Fitting a nanobody to a peptidase M15A C-terminal domain

The surface to be covered here is a patch where a helix, neighboring strands and several loops of the target meet. It mixes greasy side chains with acidic ones, and two arginines sit side by side in one of its loops. The target is a peptidase M15A C-terminal domain-containing protein from Pseudomonadota, and the binder is a nanobody, a single antibody domain that reaches its target mainly through three loops, CDR1, CDR2 and CDR3. All structures and binding outcomes below are computed predictions, not laboratory measurements.

Target sequence: MNLKLSFHPEFCQDTLCHSDTALRCGLDNSCPPELLDNLGRLSALLGDIHRSLNICTGALKVNSGFRAEALNEKVGGVPNSQHCVGLAADVVCPEFGSPYDLALAIAQLPCEFDQLILEFGKWVHVSAAPLGQTPRRECLSIFSKDEGYLEGIVKR

Starting nanobody sequence: QVQLQESGGGLVQAGGSLRLSCAASGTTVSKHRMGWYRQAPGKEREFVATIQYLDYARYADSVKGRFTISRDNAKNTVYLQMNSLKPEDTAVYYCAVRKLERGYYSDEFSYWGQGTQVTVSS

Backbone model:
Amino acid sequence: MNLKLSFHPEFCQDTLCHSDTALRCGLDNSCPPELLDNLGRLSALLGDIHRSLNICTGALKVNSGFRAEALNEKVGGVPNSQHCVGLAADVVCPEFGSPYDLALAIAQLPCEFDQLILEFGKWVHVSAAPLGQTPRRECLSIFSKDEGYLEGIVKR
Amino acid sequence: QVQLQESGGGLVQAGGSLRLSCAASGTTVSKHRMGWYRQAPGKEREFVATIQYLDYARYADSVKGRFTISRDNAKNTVYLQMNSLKPEDTAVYYCAVRKLERGYYSDEFSYWGQGTQVTVSS
Repeated sequence: MNLKLSFHPEFCQDTLCHSDTALRCGLDNSCPPELLDNLGRLSALLGDIHRSLNICTGALKVNSGFRAEALNEKVGGVPNSQHCVGLAADVVCPEFGSPYDLALAIAQLPCEFDQLILEFGKWVHVSAAPLGQTPRRECLSIFSKDEGYLEGIVKR
Repeated sequence: QVQLQESGGGLVQAGGSLRLSCAASGTTVSKHRMGWYRQAPGKEREFVATIQYLDYARYADSVKGRFTISRDNAKNTVYLQMNSLKPEDTAVYYCAVRKLERGYYSDEFSYWGQGTQVTVSS
């Protein structure tokens, strides 16, 4: 047991670091020790969202959490992704509603997310701010690379 | 291409009010988050206010309760209503705009106006 780590039971290190793509490609997606505080902050944020929306146990699915640099490149992530520093997760919750419904609900919570992004109409990217930085509570949508980011949670 | 035009500065007595305006012009294909910063002589530029999605506004502690940020969506214009002004509010006030992008950690702004002087006399 590592006494320095505090993770929400639903959003533990195994859940946040799991990647089927990393396993298929033989990539190491273990979170480095220096990023575990970040991952703990992400875990707490996801726990707050889960509780605040009264989501059933196991229903808020983490499709992608921490991404090692090689994994991030493999999945086409942006170069300075918050996933690579253990501060972001891509989530869905079909029991709650569409990705749009989930993103809009999170946007109205008082929780301290840094970025909340409805991505391609398919999942919700949510991130925590690093220690010492004020969370931006920035809400964006993106539906294609060519269109780029839009302010707010936009229904398409 | 993005240009920011501040207006509404001037000289005012302590306890008075001013309303600053910031109109953005340029290409319409990019939308930007807008805010206000200020810089007094010999000091670093400091955050004043920002407004974003769902009318969420954030204020520096030094101006909270006295200043109000607002937006006119039809004109892509942001306002700063400054009430109960103090000599300590004397500064050049800058409108700032941030390009929307994923993965950015700081409140760094991409474009700045030239500023408008606010002087509060006692």

Residues are numbered sequentially along each chain as shown, not by an antibody numbering scheme.

In the starting model, CDR2 of the nanobody covers the greasy part of the patch. Its Tyr53 packs against the target's Ala107, Cys139, Gly152 and Ile153, and its Leu54 also rests on Ala107. Nearby, binder Gln52 and Arg58 hydrogen-bond to the backbone of the target's arginine loop, residues 135 to 137. CDR3 covers the other side: binder Arg98 forms a salt bridge with the target's Glu138, Leu100 packs on the target's Leu140, Leu150 and Glu151, and the backbones of Glu101 and Gly103 hydrogen-bond to the target's Gln115.

The first mutant is Y53N/R98Y/G103A, and it is predicted to be deleterious. The parent sequence has an aromatic ring at 53 on the greasy patch, a positive charge at 98 paired with the target's Glu138, and a glycine at 103 beside the target's Gln115. The model does not place the new side chains reliably, so their contacts are unknown. Exchanging a large ring for a small polar asparagine probably suits the greasy surface poorly, but three changes arrive together and none can be blamed alone. The parent sequence stays as it is.

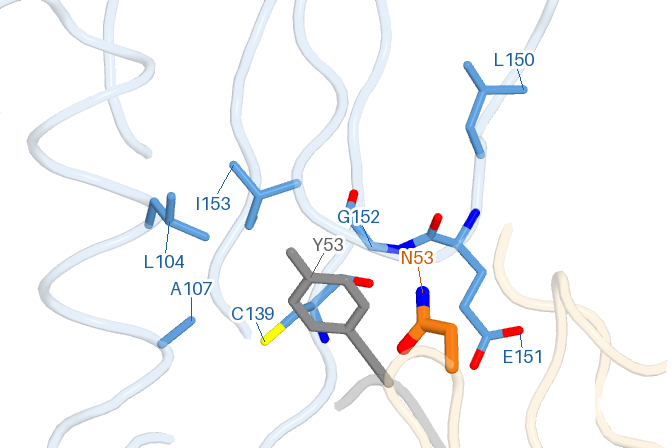
Y53N in the nanobody, laid onto the parent pose, with the old side chain gray, the new one orange and target residues including Ala107, Cys139, Gly152 and Ile153 blue. The close-ups each come from a single predicted structure, whose polar contacts are dashed; the text counts only contacts that most of the models share.

Next comes Y53K/R58D/Y105H, again made from the starting sequence. Computed binding goes down. Lysine puts a charge where binder Tyr53 packs on the target's greasy residues, while aspartate replaces an arginine whose side chain hydrogen-bonds to the backbone of the target's Pro135. Binder Tyr105 only grazes the target, near Arg136. A charged group at 53 is a likely mismatch with the greasy surface, though no trustworthy pose shows it and the three effects cannot be separated. The parent sequence is unchanged.

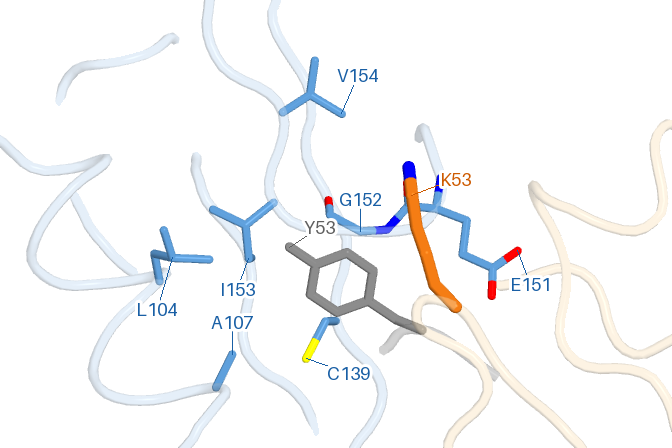
Y53K in the nanobody, laid onto the parent pose, near the target's Leu104, Ala107, Cys139, Glu151 and Ile153.

The mutant L54I/L100F keeps both positions greasy and changes only their shape. It is expected to reduce affinity. Binder Leu54 packs on the target's Ala107, and binder Leu100 on Leu140, Leu150 and Glu151. Since greasy character is preserved, shape is the likelier issue, but the new contacts are not resolved and either change could be responsible. The parent sequence is kept.

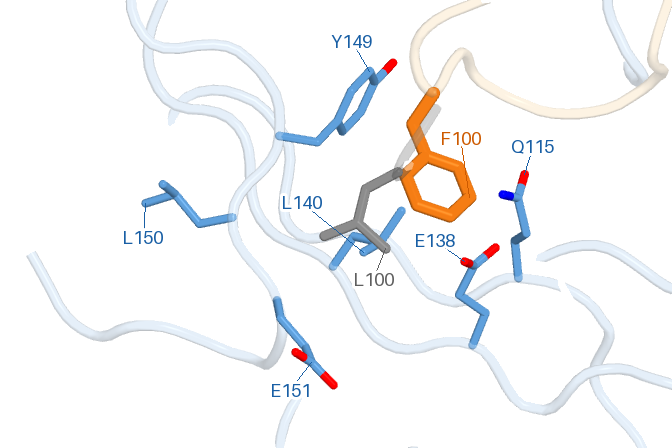
L100F in the nanobody, near the target's Glu138, Leu140, Tyr149, Leu150 and Glu151.

L54M/R98K/L100Y revisits those two positions and adds a third. This mutant is predicted to be neutral. Methionine is still greasy, lysine still carries the positive charge that faces the target's Glu138, and tyrosine is still able to pack, so the broad chemistry survives, which may be why the total barely moves. The model gives no dependable contacts for the new residues, and a gain at one could be hiding a loss at another. With no improvement, the parent sequence carries on.

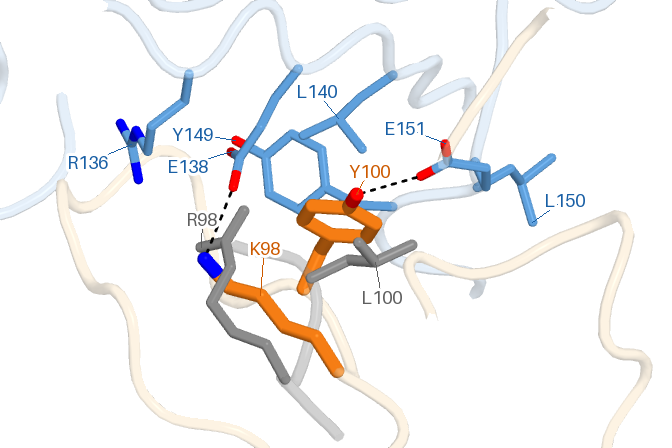
L100Y and R98K in the nanobody, near the target's Arg136, Glu138, Leu140, Tyr149 and Glu151.

Y53N/R58M brings asparagine back to position 53, now with methionine at 58. Computed binding goes down. The parent sequence has Tyr53 on the target's greasy patch and Arg58 hydrogen-bonded to the backbone of Pro135, and methionine has no group to make that hydrogen bond. That loss, the loss of the ring, or both may matter; the uncertain pose leaves the question open. The parent sequence remains the starting one.

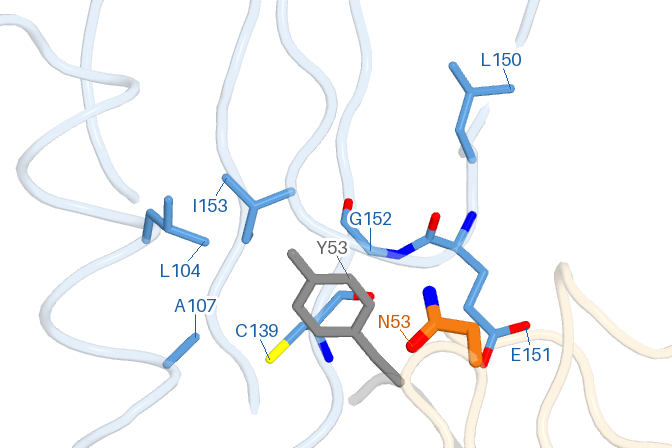
Y53N in the nanobody, laid onto the parent pose, near the target's Leu104, Ala107, Cys139, Leu150 and Ile153.

A single change follows, Y104G in CDR3, and it is predicted to be beneficial. Binder Tyr104 makes only slight contact with the target's Gln82 and Arg136. With glycine there, the backbone at 104 hydrogen-bonds to Arg136, and the neighboring binder Tyr105 gains a hydrogen bond to the target's Asp114. Removing a bulky side chain that contributes little probably lets the loop sit closer. Gly104 joins the parent sequence.

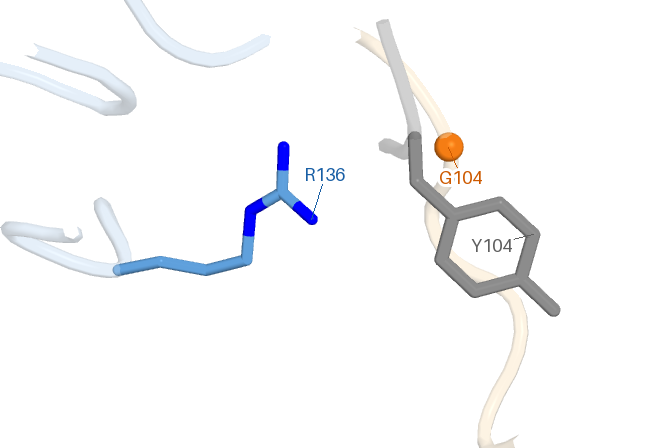
Y104G in the nanobody, beside the target's Arg136.

G103L/G104D then fills both neighboring glycines with side chains. This is expected to reduce affinity. In the parent sequence, the backbone of Gly103 hydrogen-bonds to the target's Gln115 and that of Gly104 to Arg136. An acidic residue near Arg136 looks attractive on charge alone, so crowding or a stiffer loop may be the cost, although the new pose is too uncertain to confirm this. Both glycines stay.

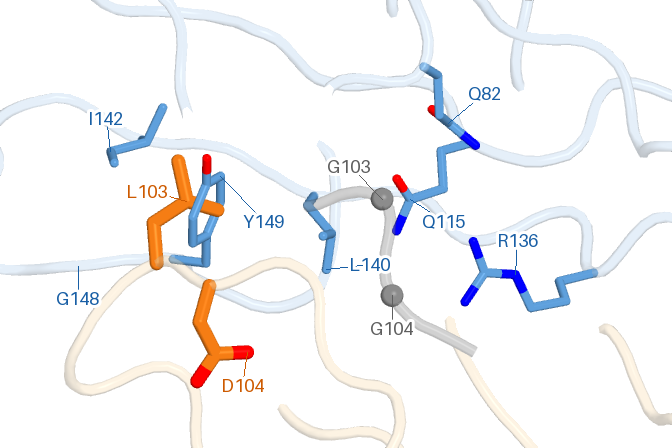
G103L and G104D in the nanobody, laid onto the parent pose, near the target's Gln82, Gln115, Arg136, Leu140 and Tyr149.

R33H/Y53F pairs a CDR1 change with one in CDR2, and it is predicted to be strongly beneficial. Binder Arg33 forms salt bridges with the target's Glu138 and Glu151; His33 only packs on Glu138. Phe53 keeps its predecessor's contacts with Cys139, Gly152 and Ile153, along with a backbone hydrogen bond to Glu151, and adds packing on Leu104 and Ala107. Binder Arg102 also gains a salt bridge with the target's Asp90. The purely greasy ring may suit its surroundings better, but the pair does not show how much each change contributes. Both enter the parent sequence.

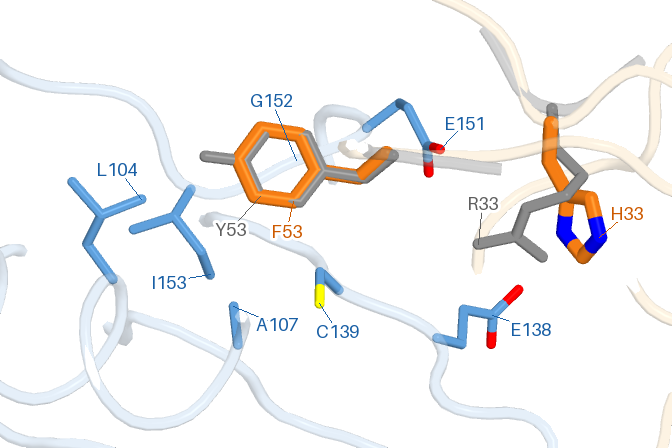
Y53F and R33H in the nanobody, near the target's Leu104, Ala107, Glu138, Cys139, Glu151 and Ile153.

E101L is tested alone in CDR3 and is predicted to be strongly deleterious. Binder Glu101 touches the target through its backbone, which hydrogen-bonds to Gln115. Leucine has the same backbone, so the known contact does not explain the size of the drop, and the mutant's own pose is unreliable. The parent sequence keeps Glu101.

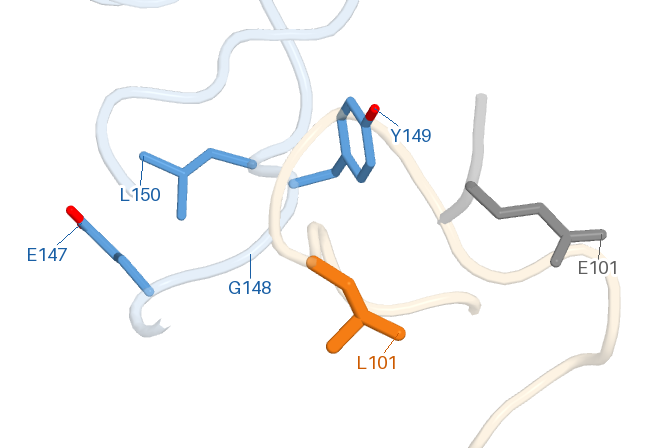
E101L in the nanobody, laid onto the parent pose, near the target's Glu147, Gly148, Tyr149 and Leu150.

With T28I/F53Y/S106T, computed binding goes down by a large margin. Binder residues 28 and 106 have no steady contact with the target before or after. Tyr53 keeps the packing on Cys139, Gly152 and Ile153 but loses Leu104 and Ala107. Elsewhere, binder Leu100 no longer packs on the target's Tyr149, and Arg102 loses its salt bridge with Asp90. These losses fit the direction of the result, even though His33 and Arg58 each gain a hydrogen bond, but they cannot be assigned to one change. The parent sequence is retained.

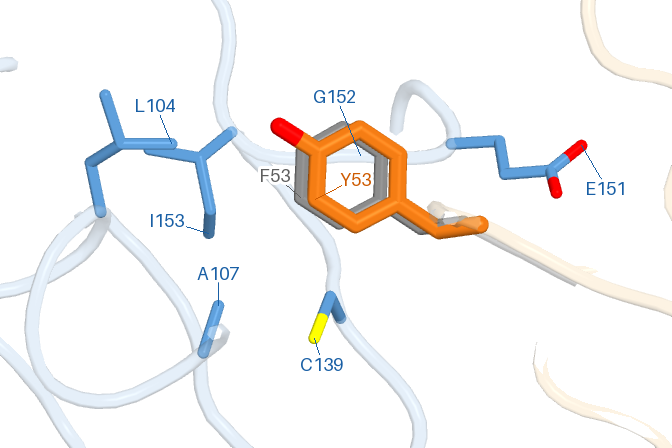
F53Y in the nanobody, near the target's Leu104, Ala107, Cys139, Glu151, Gly152 and Ile153.

H33K/K99V/E101L brings Leu101 back in new company, and this time the mutant is predicted to be beneficial. The whole pose shifts. Lys33 only grazes the target's Glu138 and Glu151, and Val99 and Leu101 have no steady contact. The gains lie elsewhere: binder Arg98 adds a salt bridge with Glu151, and Tyr105 hydrogen-bonds to Arg136 and Glu138. In exchange, the backbone hydrogen bond from Phe53 to Glu151 and the packing of Leu100 on Leu140 disappear. Stronger pairing of opposite charges may outweigh those losses. Leu101 evidently depends on its context, but which partner matters is unknown. All three changes are carried forward.

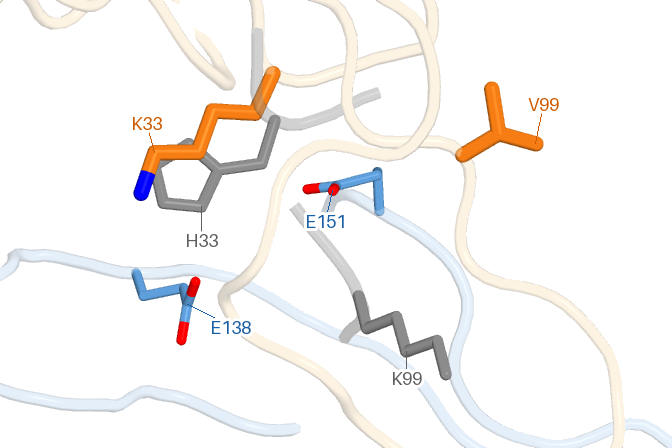
H33K and K99V in the nanobody, near the target's Glu138 and Glu151.

F53L/R58Q/G103S is made from this new parent sequence and is predicted to be strongly deleterious. Phe53 packs on the target's Leu104, Cys139, Gly152 and Ile153, whereas Leu53 packs only on Glu151. Gln58 does better than the arginine it replaces, adding a hydrogen bond to the backbone of Pro135 and packing on Arg136, yet binder Gln52 loses its hydrogen bond to the backbone of Arg137. Residue 103 has no steady contact either way. Losing the broad ring from the greasy patch is a plausible main cost, but not an isolated one. The parent sequence holds.

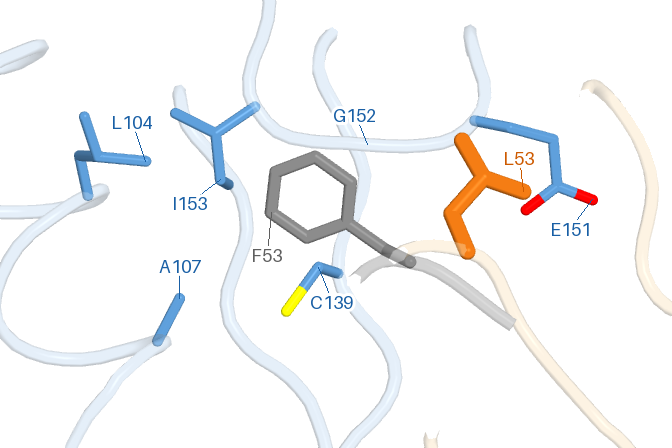
F53L in the nanobody, near the target's Leu104, Ala107, Cys139, Glu151 and Ile153.

F53Y now stands alone, and it is predicted to be neutral. Tyr53 gives up the contact with the target's Leu104 but still packs on Cys139, Gly152 and Ile153. In this pose, keeping the aromatic ring seems to matter more than the added hydroxyl. The earlier large drop with F53Y therefore cannot be taken as a general penalty for tyrosine. Phe53 stays in the parent sequence.

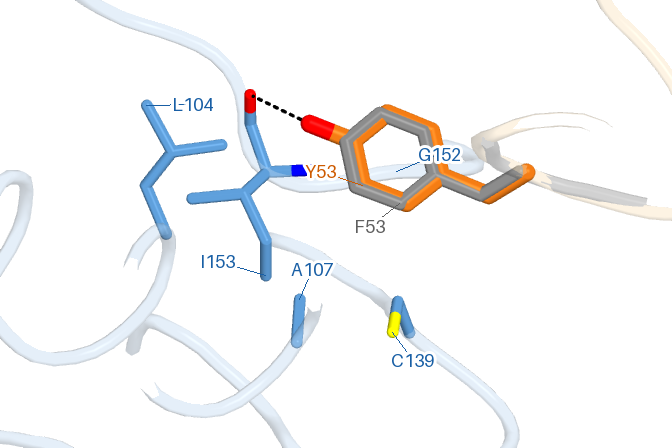
F53Y in the nanobody, near the target's Leu104, Ala107, Cys139, Gly152 and Ile153.

F53Y/R58N repeats that change and adds asparagine at 58. Predicted affinity is essentially unchanged. Tyr53 again packs on Cys139, Gly152 and Ile153, and its side chain now hydrogen-bonds to the backbone of Ile153. Asn58, like the arginine before it, only brushes the target's Thr134, Pro135 and Arg136, so a small effect is unsurprising. The parent sequence does not change.

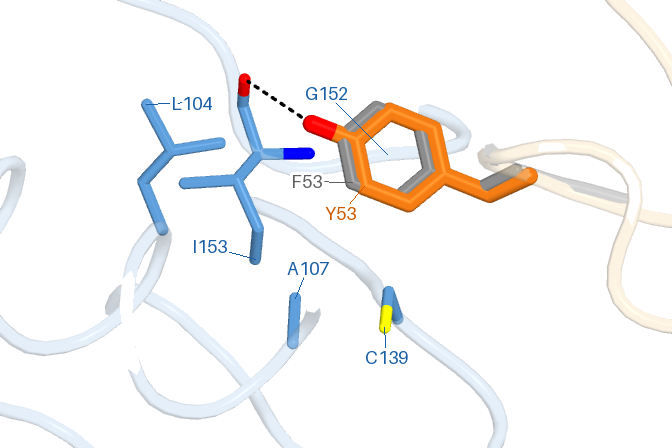
F53Y in the nanobody, modelled together with R58N, near the target's Leu104, Ala107, Cys139, Gly152 and Ile153.

The last mutant, R58Y/R98K, is predicted to be strongly deleterious. Binder Arg58 touches the target lightly, while Arg98 forms salt bridges with both Glu138 and Glu151. Lysine keeps the positive charge, so charge alone does not account for the drop; a bulky tyrosine near the arginine loop may fit badly, or lysine may serve two acids less well. No reliable pose decides between them. The parent sequence stands.

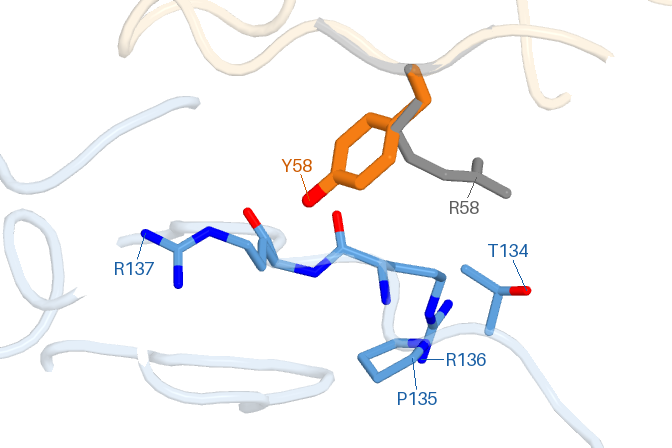
R58Y in the nanobody, laid onto the parent pose, near the target's Thr134, Pro135, Arg136 and Arg137.

The overall best is therefore the mutant that introduced H33K/K99V/E101L. Relative to the start it carries R33K/Y53F/K99V/E101L/Y104G, and its computed binding is far better.

Final nanobody sequence: QVQLQESGGGLVQAGGSLRLSCAASGTTVSKHKMGWYRQAPGKEREFVATIQFLDYARYADSVKGRFTISRDNAKNTVYLQMNSLKPEDTAVYYCAVRVLLRGGYSDEFSYWGQGTQVTVSS

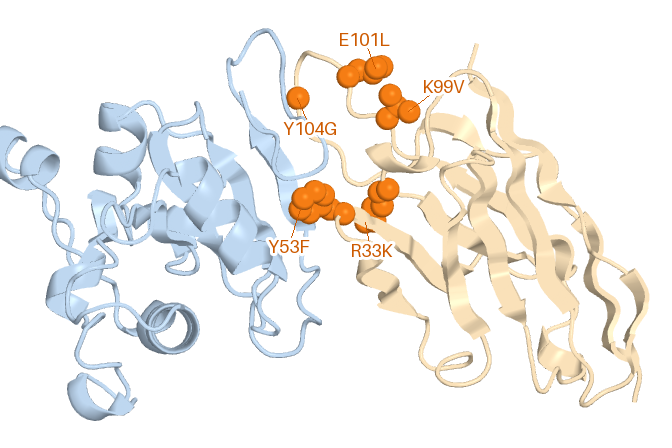
The whole final complex, with the target pale blue, the nanobody pale orange and the side chains that differ from the start shown as orange spheres.

What does this target want from a binder? The predictions favor an aromatic residue at binder position 53, over the target's Leu104, Cys139, Gly152 and Ile153. Phenylalanine and tyrosine look interchangeable in the final pose, while every mutant with asparagine, lysine or leucine there is predicted to be worse, always alongside other changes. Leucine at 54 rests on Ala107 and Gln108; methionine appears in a neutral mutant and isoleucine in a worse one, so the preference is tentative.

At 98, the predictions favor a positive charge facing Glu138 and Glu151. Arginine is the safer choice, since lysine appears once in a neutral mutant and once in a strongly deleterious one. Next to it, Tyr105 makes hydrogen bonds to Arg136 and Glu138 and is worth keeping. Gln52 holds the backbone of Arg136 and Arg137. Position 58 accepts arginine or asparagine, with tyrosine, aspartate and methionine under suspicion only.

Glycine at 104 has the clearest support, because removing tyrosine there is predicted to help on its own. Glycine at 103 is also the cautious choice, as every mutant that replaces it fares worse, though never alone. Finally, Leu101 should travel with Lys33 and Val99: together they are predicted to help, whereas leucine at 101 in the earlier parent sequence is expected to reduce affinity sharply.